# A nanobody against a putative Se/S carrier protein

The target was a putative Se/S carrier protein-like domain-containing protein, and the sequence used here may represent just one of its domains. The site under the nanobody spanned the end of a helix, two strands and their adjoining loops.

Target sequence: MKYLATFYTHFDATKYHKYIRKKGAMASLKPMPRKLSSSCGSCVVFTMAGELPLEELLTADVERLYQVDGDDYLLLGENE

Starting nanobody: QVQLQESGGGLVQPGGSLRLSCAASGSSLRLLDVGWYRQAPGKQRELVAAITDGGSTNYADSVKGRFTISRDNAKNTVYLQMNSLKPEDTAVYYCTALAEGRLDPYWGQGTQVTVSS

Modelled complex:
Amino acid sequence: MKYLATFYTHFDATKYHKYIRKKGAMASLKPMPRKLSSSCGSCVVFTMAGELPLEELLTADVERLYQVDGDDYLLLGENE
Amino acid sequence: QVQLQESGGGLVQPGGSLRLSCAASGSSLRLLDVGWYRQAPGKQRELVAAITDGGSTNYADSVKGRFTISRDNAKNTVYLQMNSLKPEDTAVYYCTALAEGRLDPYWGQGTQVTVSS
Repeated sequence: MKYLATFYTHFDATKYHKYIRKKGAMASLKPMPRKLSSSCGSCVVFTMAGELPLEELLTADVERLYQVDGDDYLLLGENE
Repeated sequence: QVQLQESGGGLVQPGGSLRLSCAASGSSLRLLDVGWYRQAPGKQRELVAAITDGGSTNYADSVKGRFTISRDNAKNTVYLQMNSLKPEDTAVYYCTALAEGRLDPYWGQGTQVTVSS
């Protein structure tokens, strides 16, 4: 399952990148795709082999969490 | 630039074992996260095993207990030991490597695994 997480700050993006790698994800810190907007210009794109609960993926530091399906983005959740 | 070469694929009977190798050149795997993806005909590519540069591993539920990913940094190689193989494991297996700061992973050309009676 492929995901994209957005963040309010670049610092939060770098923290999440480290966090999700420790959960075993293949994860990259990337520029925001043109199709999406967020509070900062960086996102984390990652793939999980195993399943994790939404609560472990959508941590408090995440602005929005999307599932990625080709060129389409499905919003899974968001924080204020 | 990192180049990845998979090997060890082939034809095997159900219940058999194979060991896939992913040898890297152009850079060390020591600082990279490495994953094995597979793609069966008519299906989407799926990540089946990953190992971080720190040695943490993660597996798809469909392969847990049967597949083991490991790394040998001295040989600049990552392995996928596949035991108790099933026909459902038939696919092209790809090695991938992801460096910190890279936007996209490096990909090998793939190795075919066929599990058939």

All structures and binding outcomes here were computed, not measured. Residues are numbered sequentially along each chain, without an antibody numbering scheme.

In the starting model, the binder's D33, L47, A50 and L98 gathered around target M26. Binder D33 and D53 formed salt bridges with target R21, and binder D104 formed another with target K30. Each mutant was made from the best design so far, called the parent, and compared with it.

## The loops around the target's strands

Applied to the parent, L98D + P105A was predicted to disfavor binding heavily. In CDR3, L98 had rested against target M26 and A27, while P105 had no steady contact. The mutant could not be placed reliably on the target. Putting a charge against a nonpolar patch is a plausible cause, though losing the proline may also have altered the loop.

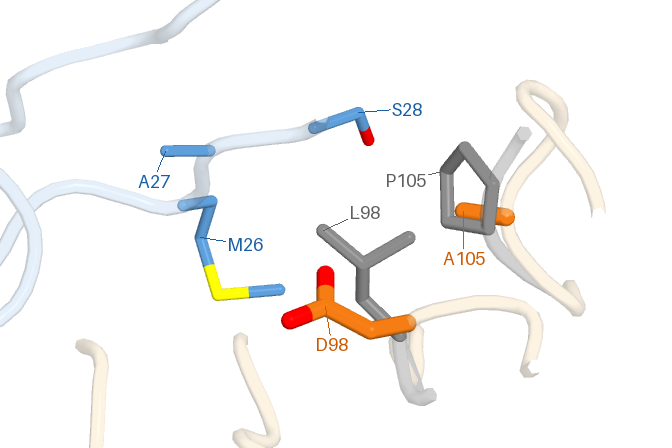
L98D + P105A, with old side chains in gray, new ones in orange, and target M26, A27 and S28 in blue. Throughout, dashed lines are the polar contacts of just the one model drawn; the description keeps to bonds found in a majority of the models.

Computationally, the binder carrying Y59R + L98F bound far less favorably than the parent. Y59 in CDR2 had only grazed target A49 and G50, and no dependable pose emerged after the change. Phenylalanine kept position 98 hydrophobic, but its rigid ring may have fitted poorly against target M26. The new arginine could equally have been responsible.

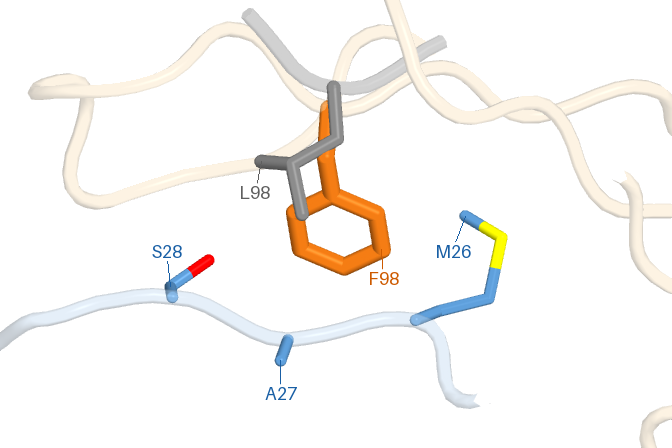
L98F beside target M26, A27 and S28.

The G35R + L103I variant seemed, in the model, to bind much less strongly than the parent, and its position was uncertain. G35 in CDR1 had sat just within reach of target M26, where arginine may have lacked room. L103 in CDR3 had leaned on target K30 and hydrogen-bonded to it through the binder backbone, an arrangement that isoleucine's different branching might have disturbed.

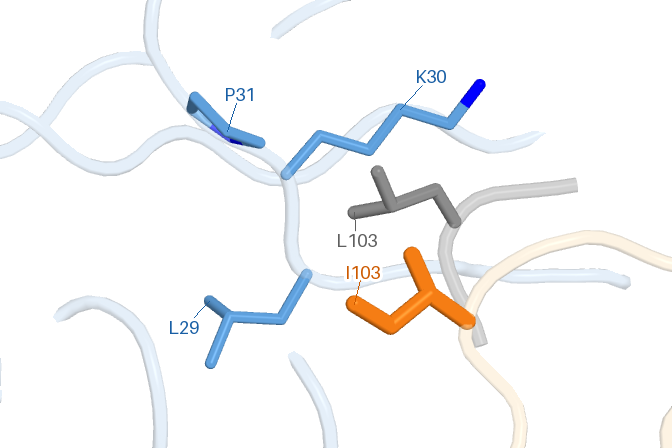
L103I beside target L29, K30 and P31.

For G35S + N58I, the prediction was strongly unfavorable. N58 in CDR2 had touched target G24 and hydrogen-bonded to the backbone of target A49 and G50, bonds that an isoleucine side chain cannot make. Serine also added bulk near target M26. With no trustworthy pose, either explanation remained an inference.

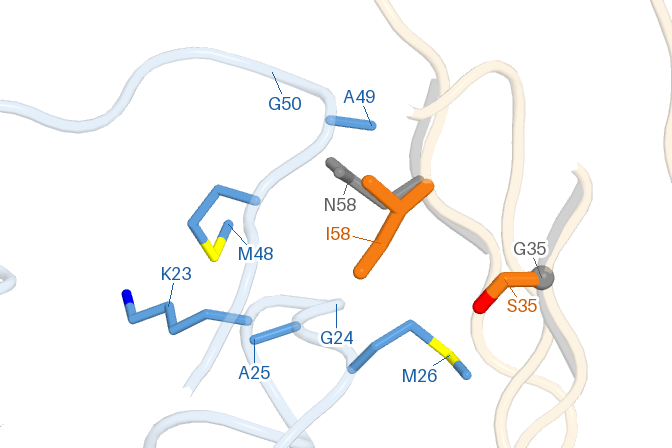
G35S + N58I with target K23 to M26 and M48 to G50.

With Y59M + T96H, predicted binding deteriorated versus the parent. Binder M59 made a backbone-to-backbone hydrogen bond with target G50, and framework residue L47 reached target M48. In CDR3, H96 brushed target M26 as lightly as threonine had. However, binder L98 lost target A27 and binder L103 let go of target K30, suggesting that a looser CDR3 outweighed the gains.

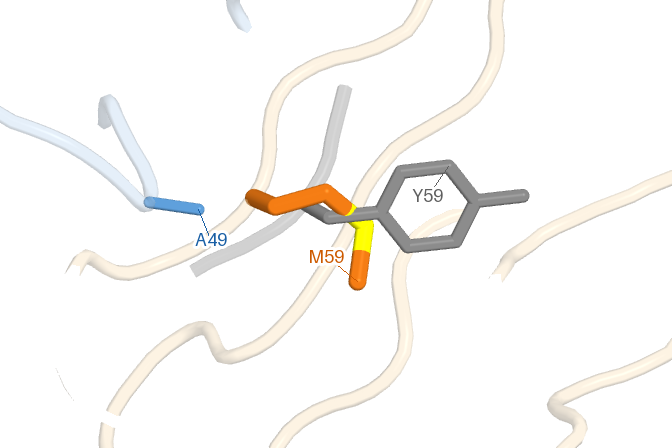
Y59M beside target A49.

On its own, D33Y strongly disfavored binding in the model, leaving no reliable pose. This CDR1 aspartate had paired with target R21 while lying against target M26. Tyrosine removed the charge and added a large ring, so the cost probably came from the lost salt bridge, crowding, or both.

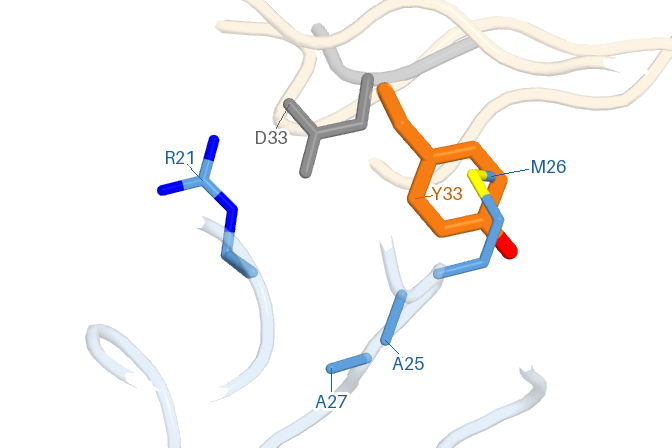
D33Y with target R21, A25, M26 and A27.

The binder carrying L98G was computed to bind less favorably than the parent, and it could not be positioned with confidence. Glycine left no side chain to cover target M26 and A27, and may have made CDR3 more flexible. This single substitution pointed to a contribution from the leucine itself.

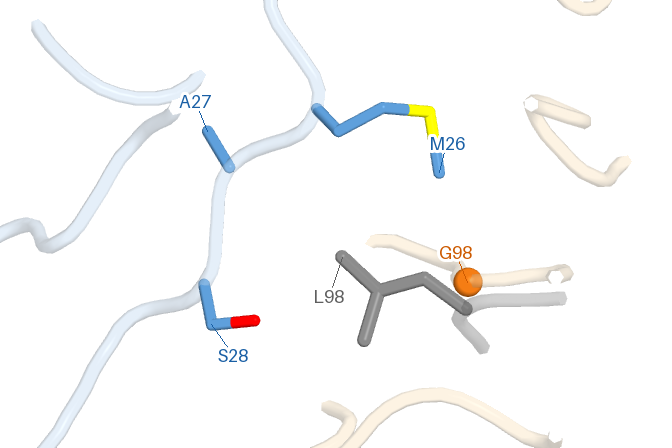
L98G beside target M26, A27 and S28.

## CDR2, CDR1 and the end of the helix

The N58T + Y59W variant was expected to bind less strongly than the parent. Its placement was unresolved, but threonine is shorter than asparagine and may have failed to reach the backbone of target A49 and G50. The bulky tryptophan next door could also have interfered.

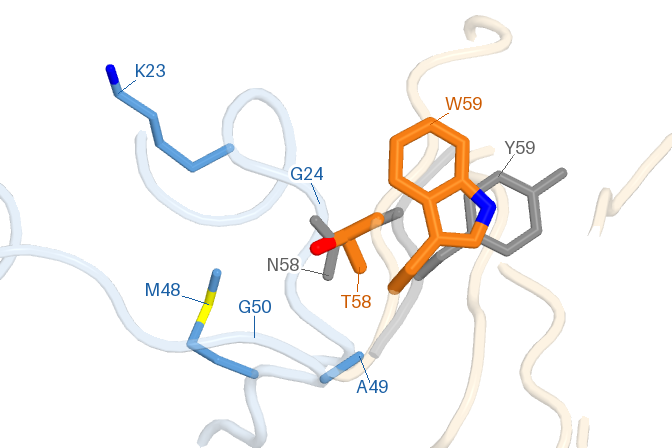
N58T + Y59W with target K23, G24, M48, A49 and G50.

For G54L + T57I, the prediction was favorable, and this mutant became the parent. Neither CDR2 position had made steady contact before. Now L54 lay against target R21 and K22, whose long side chains offer nonpolar surface beneath their charged tips. Binder T52 also met target G24, while binder S56 touched target K22 and hydrogen-bonded to its backbone. I57 still made no steady contact, so leucine was the more obvious explanation, though the two were never separated.

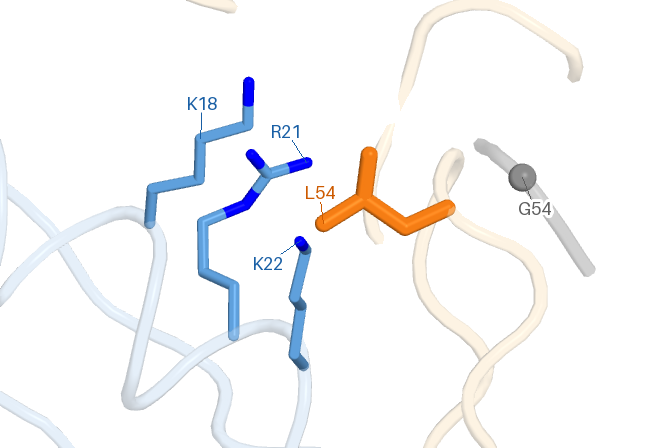
G54L beside target K18, R21 and K22.

With G35L + Y59D, modelled binding deteriorated sharply versus the new parent, and no convincing pose remained. Binder Y59 had by then acquired a backbone hydrogen bond with target G50. Aspartate may have unsettled that stretch of CDR2, or leucine may have crowded target M26 where glycine had left space.

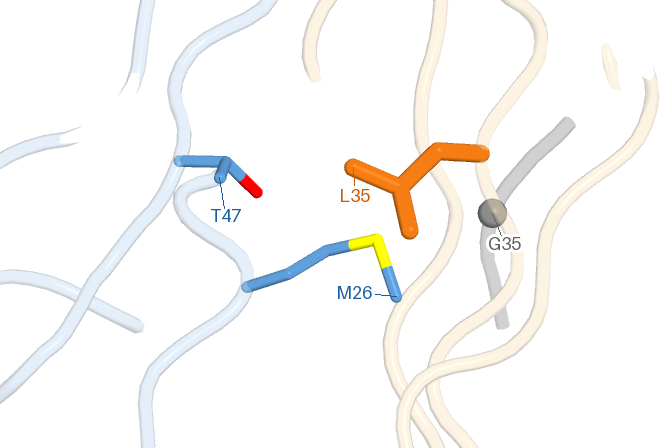
G35L beside target M26 and T47.

Applied to the parent, S56W was predicted to disfavor binding. Tryptophan still touched target K22 but lost serine's hydrogen bond to its backbone, and binder L54 slipped off target R21. The large ring may have kept CDR2 from settling against the helix.

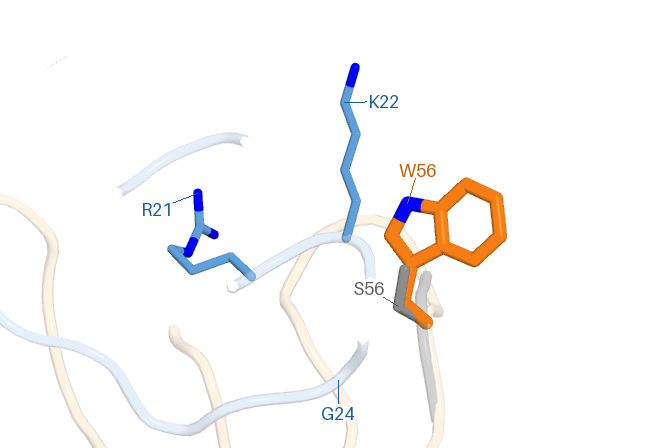
S56W with target R21, K22 and G24.

Computationally, the V34M mutant bound less favorably than the parent. Both side chains at this CDR1 position only skimmed target M26, so the effect was probably indirect. Binder D33 gained packing against target R21 and a hydrogen bond to the backbone of target A27, and binder T96 settled on target M26. Meanwhile, binder T52 and L54 lost target G24 and R21, respectively. The added contacts apparently did not make up for those lost in CDR2.

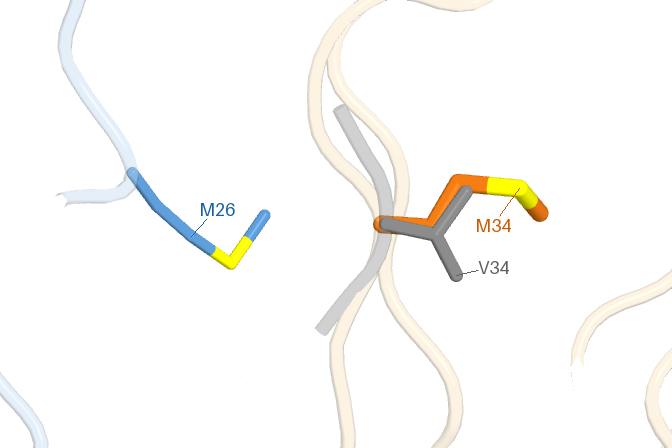
V34M beside target M26.

The D33G + G35L variant seemed, by prediction, to bind far less strongly than the parent, with no well-defined pose. It removed the carboxylate that had paired with target R21 and again put bulk near target M26. Either substitution could have undermined the center of the interface.

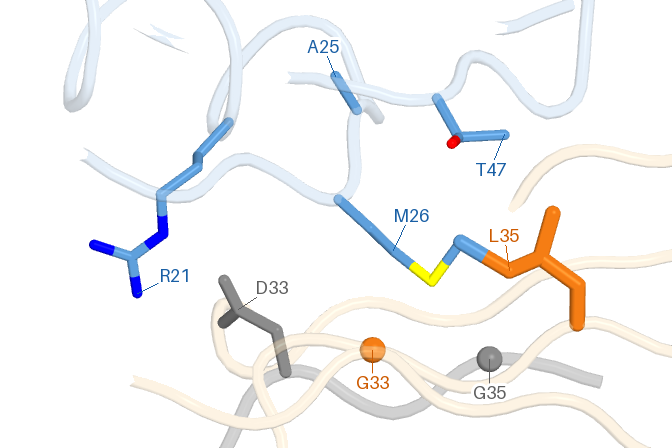
D33G + G35L with target R21, A25, M26 and T47.

For D53S, the computed effect was favorable, and the substitution was carried forward. This CDR2 position exchanged a salt bridge with target R21 for a hydrogen bond to the same residue. The contacts alone did not explain the gain. Binder D33 already supplied a countercharge, so a small neutral partner may have been less costly to bury than a second carboxylate.

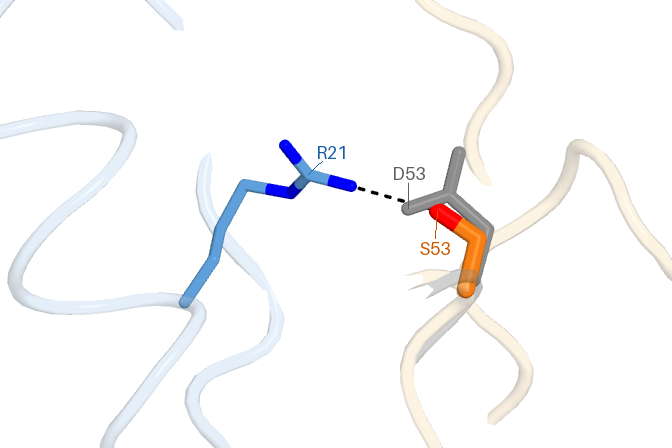
D53S beside target R21.

## The CDR2 and CDR3 flanks

With S56V + L103H, predicted binding fell below the parent's. Binder H103 kept leucine's backbone hydrogen bond, by then made with target S28, and touched target P31 as well as K30. Binder V56 rested on target G24, giving up serine's contacts with target K22. Binder L54 also lost target R21, and binder A60 lost target A49. These losses may have outweighed histidine's wider reach.

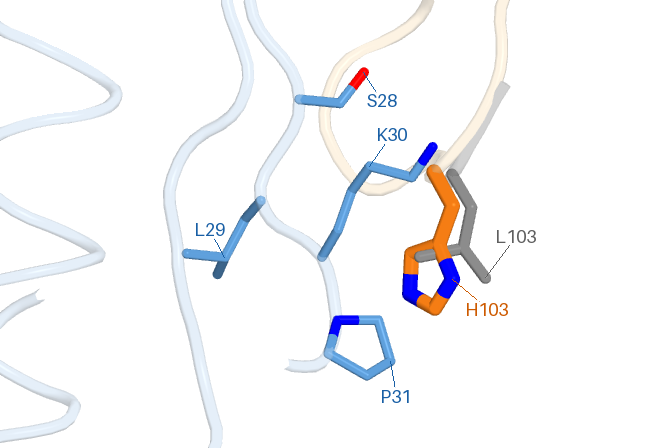
L103H with target S28, L29, K30 and P31.

Applied to the parent, V34A + L54W strongly disfavored modelled binding. A34, like valine, hardly met target M26, while W54 added target K18 to leucine's contacts. Elsewhere, binder Y37 hydrogen-bonded to target T47, binder L98 reached target R21, and the backbone of binder L103 bonded to target H17. Yet binder S53 lost its hydrogen bond to target R21, and binder T52 and S56 lost their packing on target G24 and K22. The pair may have shifted the nanobody out of a better CDR2 fit.

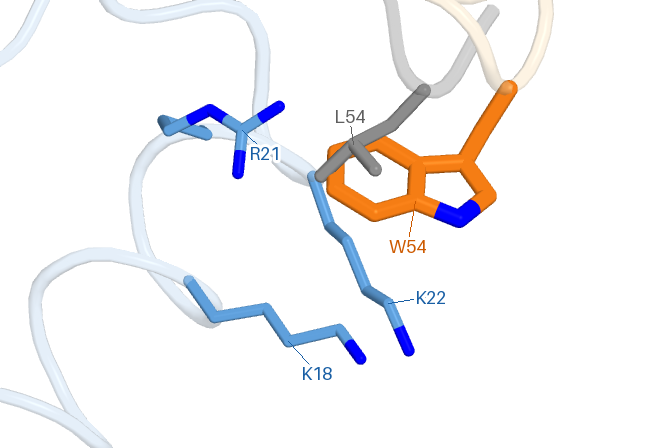
L54W beside target K18, R21 and K22.

The binder carrying S56D + R102Y was computed to bind less favorably than the parent. Position 102 in CDR3 only grazed target S28 with either side chain. D56 stayed against target K22 but lost the backbone hydrogen bond and formed no salt bridge, despite the opposite charges. Binder L54 came away from target R21 and K22, and binder T52 from target G24, again suggesting a poorly seated CDR2.

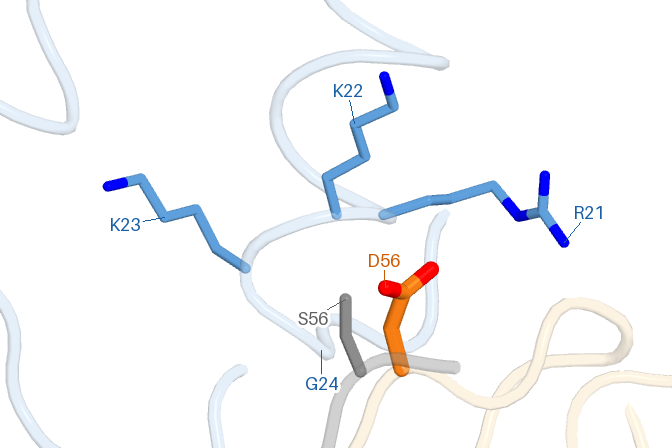
S56D with target R21, K22, K23 and G24.

The S56G + D104E variant appeared, in the model, to bind more strongly than the parent, and replaced it. Glycine gave up serine's hydrogen bond and made only glancing contact, but its neighbors gained. Binder T52 now lay against target R21 and hydrogen-bonded to its backbone, and binder L54 extended to target K18. In CDR3, E104 preserved the salt bridge with target K30. Glycine may have let CDR2 approach the helix more closely, though glutamate's extra length could also have contributed.

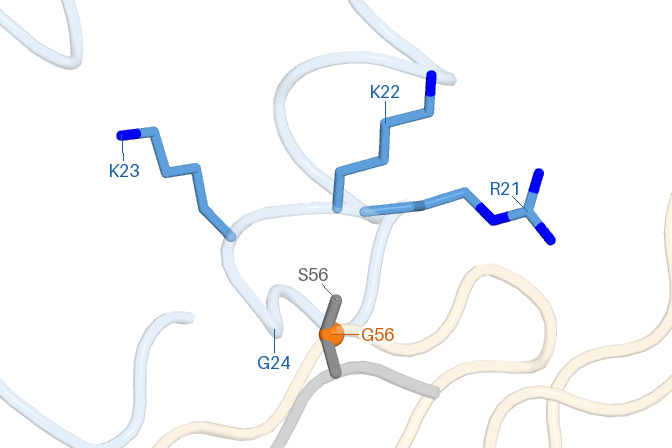
S56G with target R21, K22, K23 and G24.

For N58T + L98S, the prediction was unfavorable. Binder T58 kept contact with target G24 but lost asparagine's packing on target M48 and its hydrogen bonds to the backbone of target A49 and G50. Binder S98 scarcely reached target M26 and no longer covered target A27. Binder A60 also lost target A49, and binder L103 its bond to target S28. Shorter side chains probably loosened both regions.

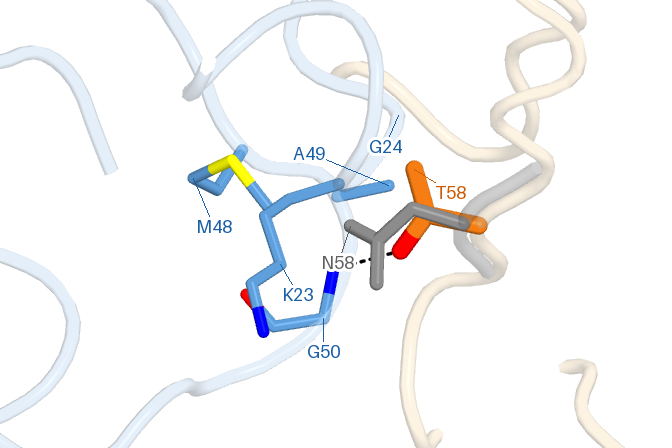
N58T with target K23, G24, M48, A49 and G50.

## The whole interface

The best design carried D53S + G54L + S56G + T57I + D104E. It was predicted to bind far better than the starting nanobody, and its interface was modelled with confidence.

Final nanobody: QVQLQESGGGLVQPGGSLRLSCAASGSSLRLLDVGWYRQAPGKQRELVAAITSLGGINYADSVKGRFTISRDNAKNTVYLQMNSLKPEDTAVYYCTALAEGRLEPYWGQGTQVTVSS

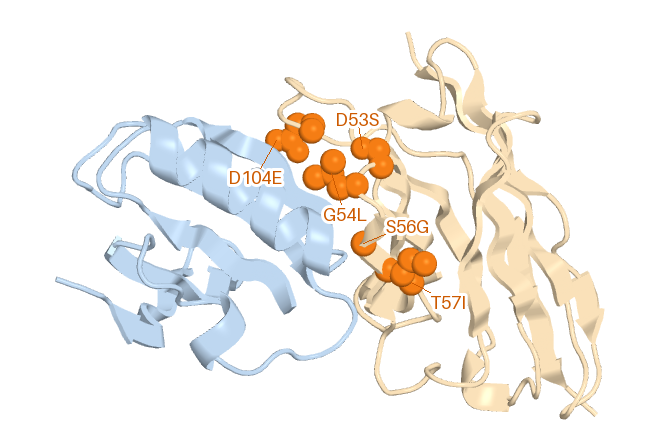
The final complex, with the target in pale blue, the binder in pale orange and the side chains that differ from the start as orange spheres.

At the center, the predictions favored a close nonpolar fit around target M26, supplied by binder L47, A50 and L98, although the first two were never varied. They also favored aspartate at binder position 33 to pair with target R21, and asparagine at 58 to bond with the backbone of target A49 and G50. In CDR3, the best design held target K30 with L103 and an acidic residue at 104.

Against the target's helix, the predictions favored a leucine at binder position 54 among small neighbors: threonine at 52, a neutral hydrogen-bonding serine at 53 and glycine at 56. The leucine and glycine each arrived with a second substitution, so their individual contributions remained inferred.

The changes to avoid in the binder, by these predictions, were replacing D33, V34 or L98 and enlarging position 56. Every mutant that altered G35, N58, Y59 or L103 also fared worse, though these were only tested in pairs. New contacts alone were a poor guide, since the models repeatedly preferred the parent when a mutant gained them while pulling CDR2 off the helix or CDR3 off the strand.